User: The target is a transcriptional regulator with an XRE-family HTH domain, from Bacillaceae.

Target sequence: MTMMVPSNLQRLRLAHNVTRLSMAKSLGITPQAYGNYENGRRQPNLTVLCKLADQFNVTLDELVGRTLQTRTSPSKGHFLHTGQLNENDVSKVSDFIDTLHRQSHYVDQNAVSS

Starting nanobody, numbered straight along the chain: QVQLQESGGGLVQAGGSLRLSCTTSGLTFSNYAGSWFRQAPGEEREFVGAINSRGDLTDYADSVKGRFTISRDNAKNTFYLQMNSLKTEDTAVYYCAALRVLATGYGNILEYWGQGTQVTVSS

A model of the two together, with the target as the first chain:
Amino acid sequence: MTMMVPSNLQRLRLAHNVTRLSMAKSLGITPQAYGNYENGRRQPNLTVLCKLADQFNVTLDELVGRTLQTRTSPSKGHFLHTGQLNENDVSKVSDFIDTLHRQSHYVDQNAVSS
Amino acid sequence: QVQLQESGGGLVQAGGSLRLSCTTSGLTFSNYAGSWFRQAPGEEREFVGAINSRGDLTDYADSVKGRFTISRDNAKNTFYLQMNSLKTEDTAVYYCAALRVLATGYGNILEYWGQGTQVTVSS
């Protein structure tokens, strides 16, 4: 899989309505130094990648263009934001997801397809 | 169902101009940034340029700066790519994409791609 970090930086920055100048200020570097990440002349190190992912509110995988496949099915995954839930309530959410997956319309659909 | 459809491709002589359109449906267009990519046979997909959701910020690959202009019309749910001073090396399949990052939490990019339109620049 080809990594597309320079173009993803440009697209994500524009998706946040941010100029190169403003982005560089947030990273504590010059606009030219930031521009070198976007034109591919310099590769950001892991620390910089993490700062960029945080600034853009995306995962590192999304930032670098990496797609992960699930063990059970090659399908789009969804992420649930559980950061305000305690560990007990996260467990309840997980159990409910498992319950839904066992419902007959998902089982019947999978059995017919397999 | 979200759909992006490119149109306006074709054969053009070097030095000529062409305008591509990317008509979208099934999304709230004003929330999406747009971008154009291109891919020549045997090459990796190359970034051409992007435009933010408001239309007031654009960015371009160095190879097309000054020749290509990206715009959008939110009333028509359409992105545009105006290509001027075309060169034979601009020959490629051109793809549009729409991208939105959800504001809460991590890991929610909404991204959609068109099927592509062929642009051929002859000498």

Structures and binding outcomes here are all computed; none comes from an assay. The starting design is the first running best. Is asparagine 52 to aspartate, in CDR2, predicted to leave the binder binding the target better or worse?

Advisor: Worse, by a wide margin, in the prediction. The starting design stays the running best. Its Asn52 packs against the target's Leu14 and hydrogen-bonds to the target's Asn17. With aspartate, the model finds no pose it trusts. Aspartate is close in size but negatively charged, so the charge is probably what this spot tolerates poorly.

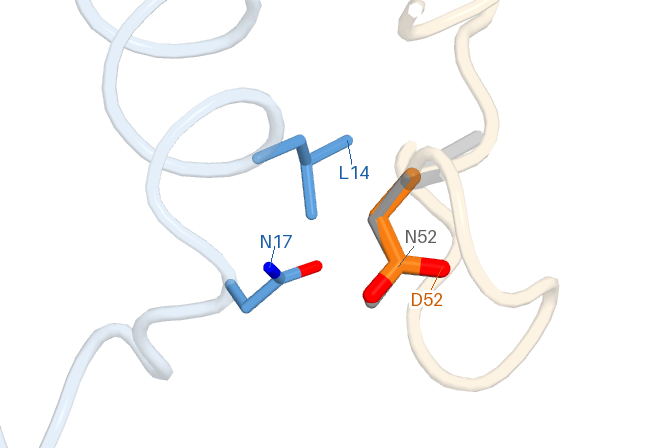
Asparagine 52 to aspartate, laid onto the earlier design's pose, near the target's Leu14 and Asn17; old side chain gray, new one orange, target residues blue. These views use one predicted model apiece and draw its polar contacts as dashes; the text follows the consensus of the predictions, so the two can differ.

User: Would valine 101 to histidine, in CDR3, be expected to tighten or loosen the grip on the target?

Advisor: Loosen it, and severely, by the prediction; the running best is unchanged. Val101 packs on the target's His16 and Val58. The histidine version yields no reliable pose. A likely reason is that a larger, more polar ring replaces a compact, greasy side chain.

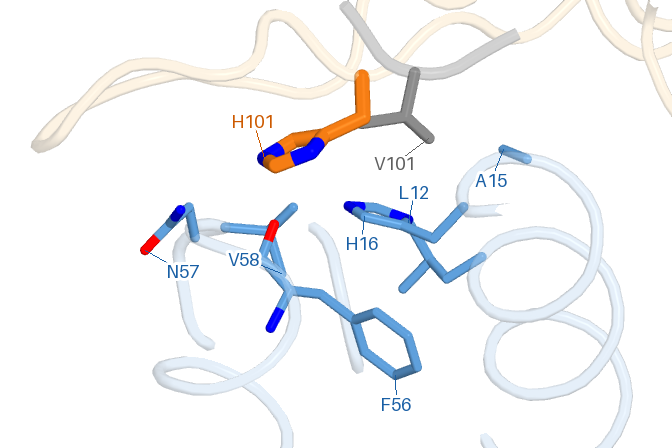
Valine 101 to histidine, near the target's Leu12, Ala15, His16, Phe56, Asn57 and Val58.

User: Take two replacements together: asparagine 52 to glycine in CDR2 and glycine 107 to lysine in CDR3. Compared with the running best, has predicted binding improved?

Advisor: No, predicted binding has declined sharply, so the starting design still leads. Glycine has no side chain to repeat Asn52's packing on the target's Leu14 or its hydrogen bond to Asn17. Gly107 only grazes the target, around Asn57, Val58, Thr59, Glu62 and Phe79, and lysine brings bulk and charge there. The pose is lost, but the pair can't show which replacement is to blame.

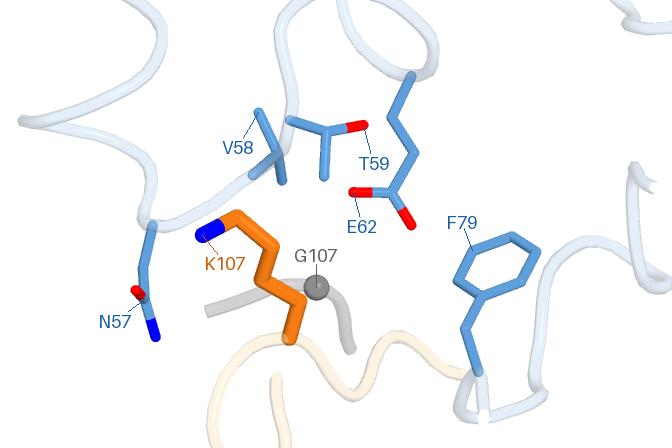
Glycine 107 to lysine, near the target's Asn57, Val58, Thr59, Glu62 and Phe79.

User: If serine 35 to asparagine, in CDR1, went into the binder, would the modelled complex be more or less stable?

Advisor: More stable, according to the prediction, and this design becomes the running best. Ser35 only packs on the target's Arg11; Asn35 keeps that packing and adds a hydrogen bond to it. The binder's Leu99 also gains packing on the target's Ala15. There are losses too: Phe37 no longer packs on Ser7, and Ile109 gives up a backbone hydrogen bond to Glu62. The new polar contact with Arg11 probably outweighs them.

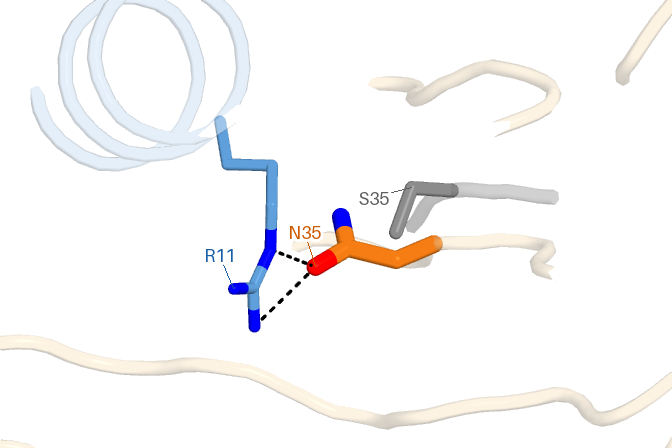
Serine 35 to asparagine, near the target's Arg11.

User: With Asn35 carried forward, does isoleucine 51 to leucine, in CDR2, leave the binder with better or worse predicted binding than the running best?

Advisor: Worse, the model predicts, though not drastically; the Asn35 design remains the running best. Both side chains come only marginally near the target's Leu14. The visible change is elsewhere: the binder's Val101 stops packing on the target's Val58. Losing that greasy contact may account for the drop, even though the replacement itself is a mild one.

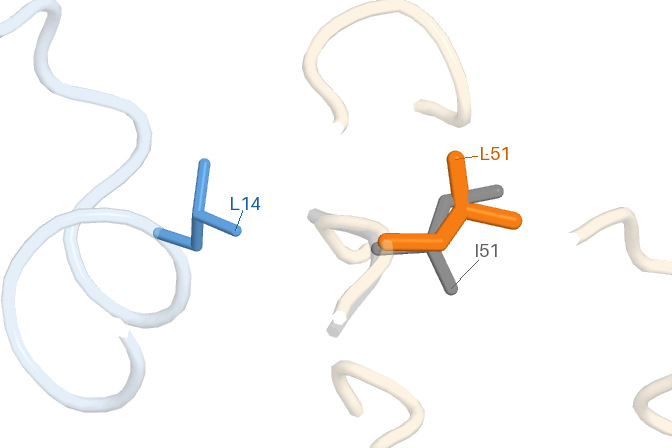
Isoleucine 51 to leucine, near the target's Leu14.

User: Would leucine 99 to glycine, in CDR3, be expected to tighten or loosen the grip?

Advisor: Loosen it greatly, in the prediction, so the running best stands. Leu99 packs on the target's Arg11 and Ala15. Glycine removes the whole side chain, and no dependable pose remains. The likely cause is the lost greasy bulk.

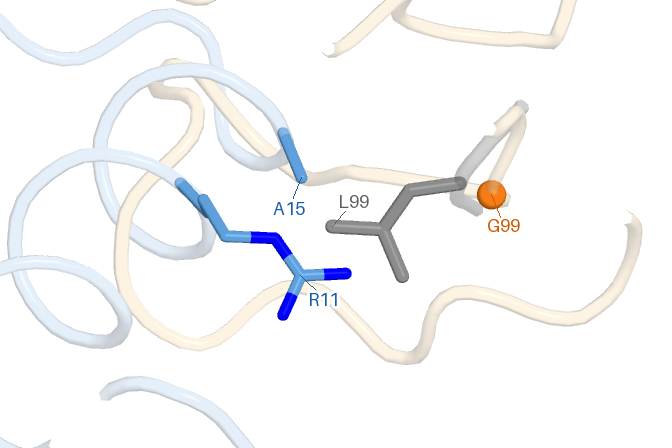
Leucine 99 to glycine, laid onto the earlier design's pose, near the target's Arg11 and Ala15.

User: And glutamate 111 to tryptophan, at the end of CDR3: does predicted binding improve on the running best?

Advisor: No, it is predicted to decline heavily, and the replacement is dropped. Glu111 forms a salt bridge with the target's Arg11. Tryptophan is bulky and uncharged, so it cannot replace that salt bridge and may not fit the space. The model settles on no convincing pose.

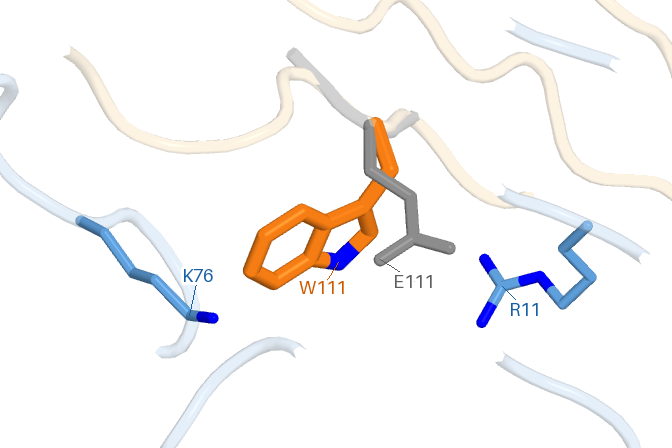
Glutamate 111 to tryptophan, laid onto the earlier design's pose, near the target's Arg11 and Lys76.

User: If aspartate 59 in CDR2 became tyrosine, would the modelled complex be more or less stable?

Advisor: Far less stable, by the prediction; the running best keeps Asp59. That aspartate makes salt bridges with the target's Arg13 and Arg20, hydrogen-bonds to Gln10, and packs on Gln10 and Leu14. It does this despite sitting near Glu38, which carries the same charge. Tyrosine has no negative charge to offer the two arginines, a probable reason the pose falls apart.

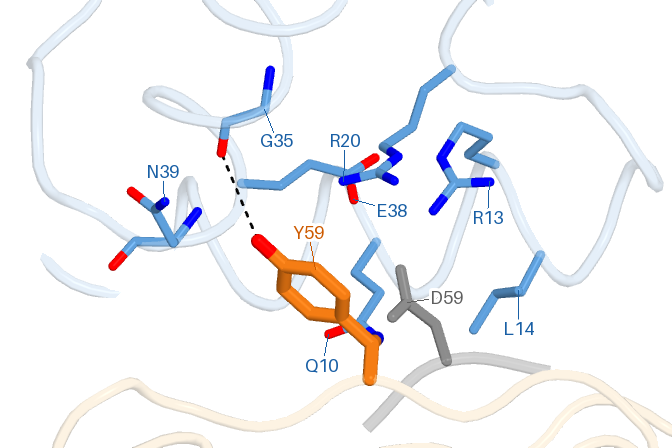
Aspartate 59 to tyrosine, near the target's Gln10, Arg13, Leu14, Arg20, Gly35, Glu38 and Asn39.

User: What about serine 53 to glycine with aspartate 59 to phenylalanine, both in CDR2? Better or worse than the running best?

Advisor: Much worse, in the prediction, and neither replacement is kept. The binder takes up a different pose. Gly53 gains a backbone hydrogen bond to the target's Asn17, where Ser53 made only slight contact. Phe59 packs on Ser7, Gln10 and Arg11, but the salt bridges to Arg13 and Arg20 are gone. Losing the charge is a plausible cause, though the pair leaves each replacement's share open.

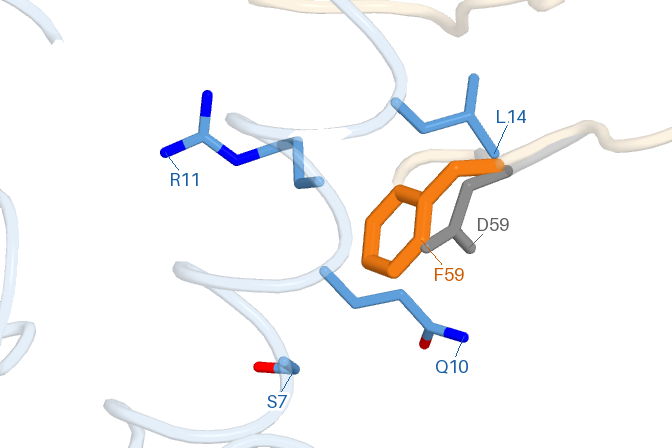
Aspartate 59 to phenylalanine, with the old binder laid onto the new pose, near the target's Ser7, Gln10, Arg11 and Leu14.

User: Would arginine 54 to histidine in CDR2, together with leucine 99 to valine in CDR3, tighten or loosen the expected grip?

Advisor: Loosen it, the model predicts, so the running best is unchanged. His54 still packs on the target's Asn17, as Arg54 did. Val99 merely skims Arg11 and Ala15, where Leu99 packed against both. Ile109 gains packing on Leu12, without rescuing the design. Valine's smaller size may matter, but the two replacements aren't separated.

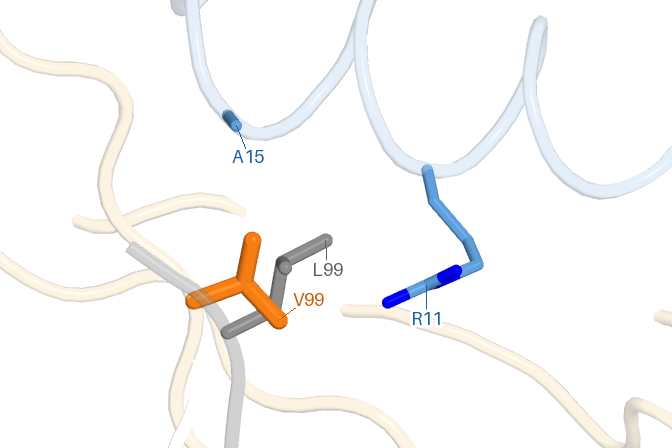
Leucine 99 to valine, near the target's Arg11 and Ala15.

User: Now aspartate 59 to glutamate. Is binding predicted to improve on the running best?

Advisor: Yes, predicted binding improves, and Glu59 is carried forward alongside Asn35. The negative charge is kept, and so are the salt bridges with Arg13 and Arg20, the hydrogen bond to Gln10, and the packing on Gln10 and Leu14. The only listed change is that the binder's Phe47 stops packing on Gln10. The contacts therefore fit a glutamate here but don't explain why it does better.

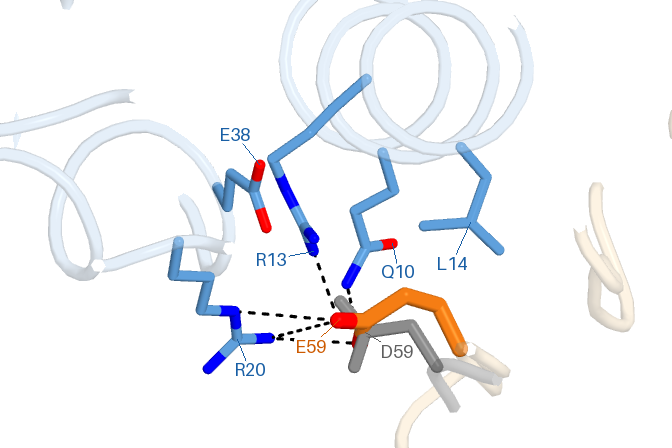
Aspartate 59 to glutamate, near the target's Gln10, Arg13, Leu14, Arg20 and Glu38.

User: If tyrosine 106 in CDR3 became phenylalanine, would the modelled complex be more or less stable?

Advisor: About equally stable, in the prediction, so the running best keeps its tyrosine. The pose shifts: Tyr106 packs on the target's Asn57, while Phe106 has only a faint contact with His81. Since losing that packing costs little, this position seems to contribute modestly.

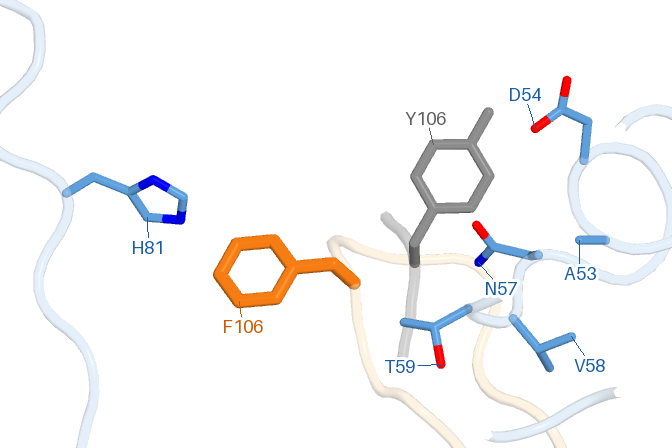
Tyrosine 106 to phenylalanine, near the target's Ala53, Asp54, Asn57, Val58, Thr59 and His81.

User: Alanine 103 to proline, also in CDR3: predicted better or worse?

Advisor: Neither; predicted binding looks about equal, and the running best stays. Ala103 makes a backbone hydrogen bond to the target's Asn57. Pro103 keeps only a light touch there. That single bond is apparently not decisive.

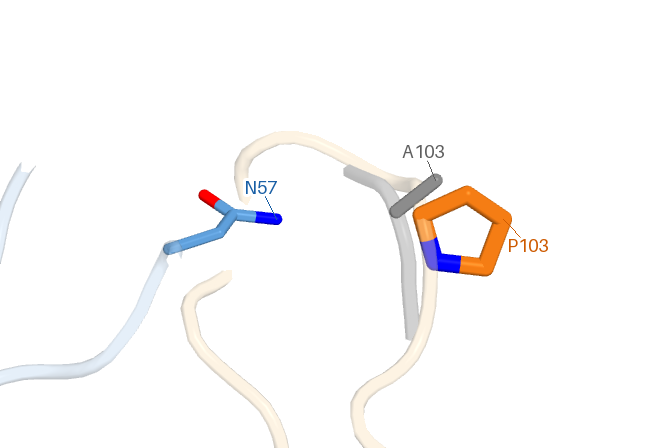
Alanine 103 to proline, near the target's Asn57.

User: Would threonine 104 to leucine, next door, tighten or loosen the expected grip?

Advisor: Neither, probably, by the prediction; the replacement isn't adopted. Thr104 makes slight contact with the target's Asn57 and His81, and Leu104 with Asn57 alone. With so little contact either way, a small effect is unsurprising.

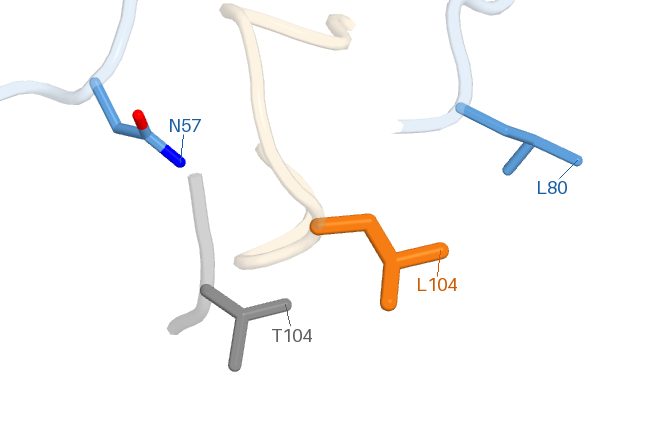
Threonine 104 to leucine, near the target's Asn57 and Leu80.

User: Consider arginine 54 to histidine again, now with leucine 57 to arginine, both in CDR2. Does predicted binding improve?

Advisor: No, it is predicted to fall steeply, and the running best holds. Leu57 packs on the target's Leu14, Asn17, Val18 and Thr19. Arg54 packs on Asn17 and hydrogen-bonds to its backbone. No trustworthy pose survives the pair. Putting a charged side chain in Leu57's largely greasy setting is a likely problem, but histidine 54 may contribute.

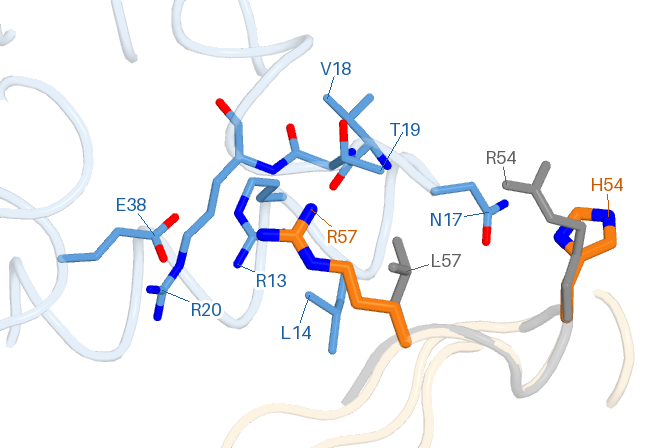
Leucine 57 to arginine and arginine 54 to histidine, laid onto the earlier design's pose, near the target's Arg13, Leu14, Asn17, Val18, Thr19, Arg20 and Glu38.

User: If glutamate 111 became glutamine instead, would the modelled complex be more or less stable?

Advisor: About equally stable, in the prediction, so Glu111 stays in the running best. The salt bridge with the target's Arg11 gives way to a hydrogen bond from Gln111. Unlike tryptophan, glutamine is close to glutamate in size and still pairs with Arg11, which seems to be enough.

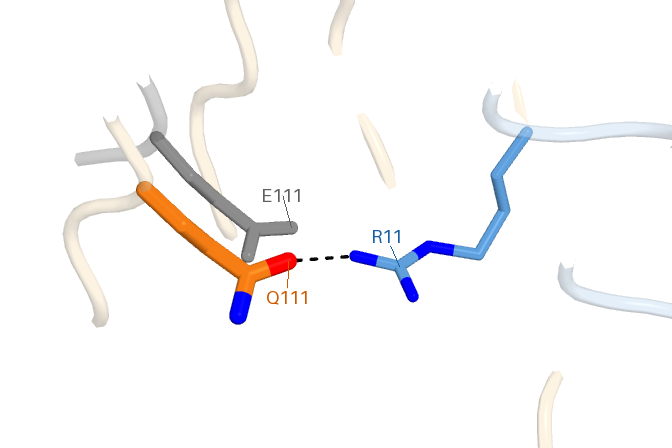
Glutamate 111 to glutamine, near the target's Arg11.

User: Next, two CDR3 replacements together: threonine 104 to lysine and leucine 110 to lysine. Better or worse than the running best?

Advisor: Better, the model predicts, and both lysines are carried forward. The contacts don't say why. Lys104 comes only slightly near the target's Asn57, and position 110 has no steady target contact before or after. The gain belongs to the pair, with neither lysine singled out.

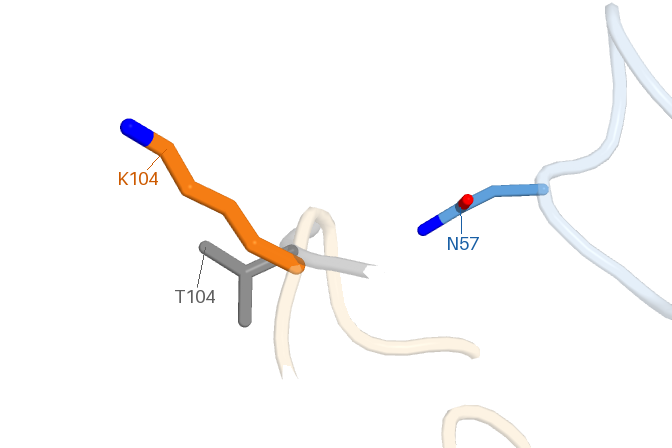
Threonine 104 to lysine, near the target's Asn57.

User: Would asparagine 35 back to serine, with asparagine 52 to aspartate, tighten or loosen the expected grip?

Advisor: Loosen it drastically, in the prediction; the running best keeps both asparagines. Asn35 packs on and hydrogen-bonds to the target's Arg11, while Asn52 packs on Leu14 and hydrogen-bonds to Asn17. The pose is lost. The starting design held a pose with Ser35, and aspartate 52 alone lost it, so aspartate is the likelier culprit.

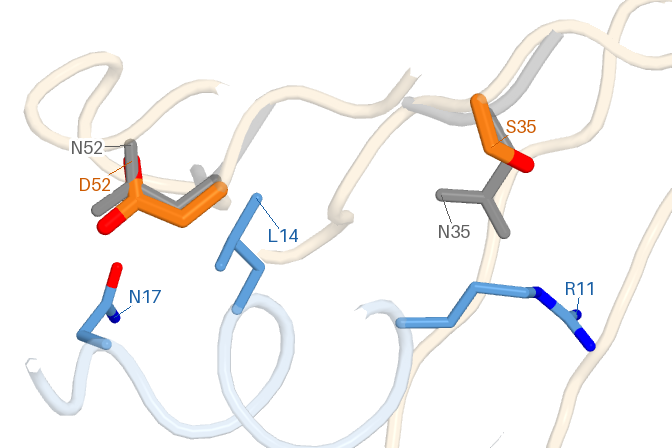
Asparagine 52 to aspartate and asparagine 35 to serine, laid onto the earlier design's pose, near the target's Arg11, Leu14 and Asn17.

User: And glutamate 59 back to aspartate, with isoleucine 109 to leucine in CDR3? Is predicted binding improved?

Advisor: No, predicted binding declines, though not catastrophically, and the running best stands. Asp59 keeps the salt bridges to Arg13 and Arg20 and the Gln10 hydrogen bond, but packs only on Leu14. Leu109 packs on Glu62 and loses Val58. As the pose shifts, Arg54 loses its hydrogen bond to Asn17's backbone and Leu57 its packing on Leu14, while Phe47 gains Gln10. The blame can't be divided.

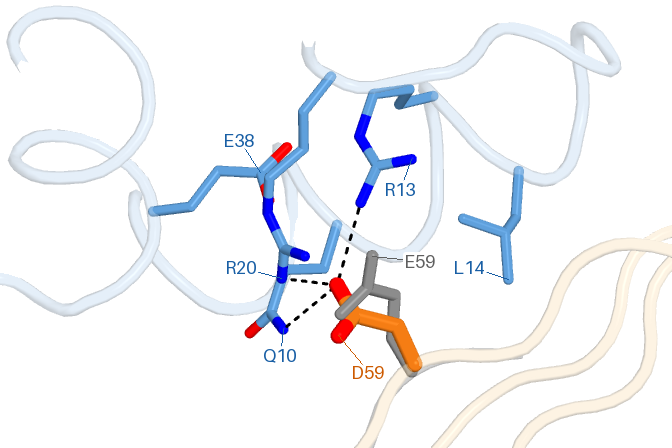
Glutamate 59 to aspartate, near the target's Gln10, Arg13, Leu14, Arg20 and Glu38.

User: Which design ends up as the overall best?

Advisor: The one with Asn35, Glu59, Lys104 and Lys110, predicted to bind far better than the starting design, with a confidently modelled interface.

Final sequence: QVQLQESGGGLVQAGGSLRLSCTTSGLTFSNYAGNWFRQAPGEEREFVGAINSRGDLTEYADSVKGRFTISRDNAKNTFYLQMNSLKTEDTAVYYCAALRVLAKGYGNIKEYWGQGTQVTVSS

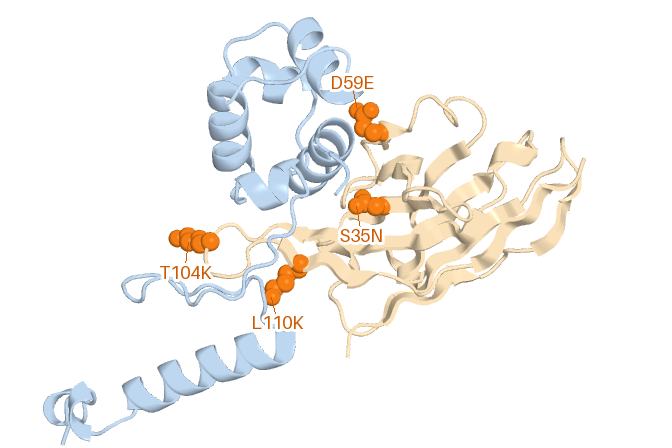
The whole final complex, target pale blue and binder pale orange, with the side chains that differ from the start as orange spheres.

User: So what does this target want from a binder?

Advisor: The predictions favor matching its arginines first. Position 59 needs a negative charge for Arg13 and Arg20: glutamate is favored over aspartate, tyrosine fails, and phenylalanine fails in a pair. Arg11 favors asparagine at 35, and glutamate or glutamine at 111, but not tryptophan.

Around Leu14 and Asn17, keep a neutral asparagine at 52 and avoid aspartate; glycine also fails there, though only tested alongside another replacement. Greasy side chains suit the rest: leucine at 57, leucine at 99 for Arg11 and Ala15, valine at 101 for His16 and Val58, and isoleucine at 109 for Val58 and Glu62. Avoid glycine at 99 and histidine at 101. Arginine at 57, valine at 99 and leucine at 109 look unfavorable too, but each was tested only in a pair.

Positions 103, 104 and 106 tolerate the single replacements tried. Lysines at 104 and 110 help as a pair, for reasons the contacts leave open.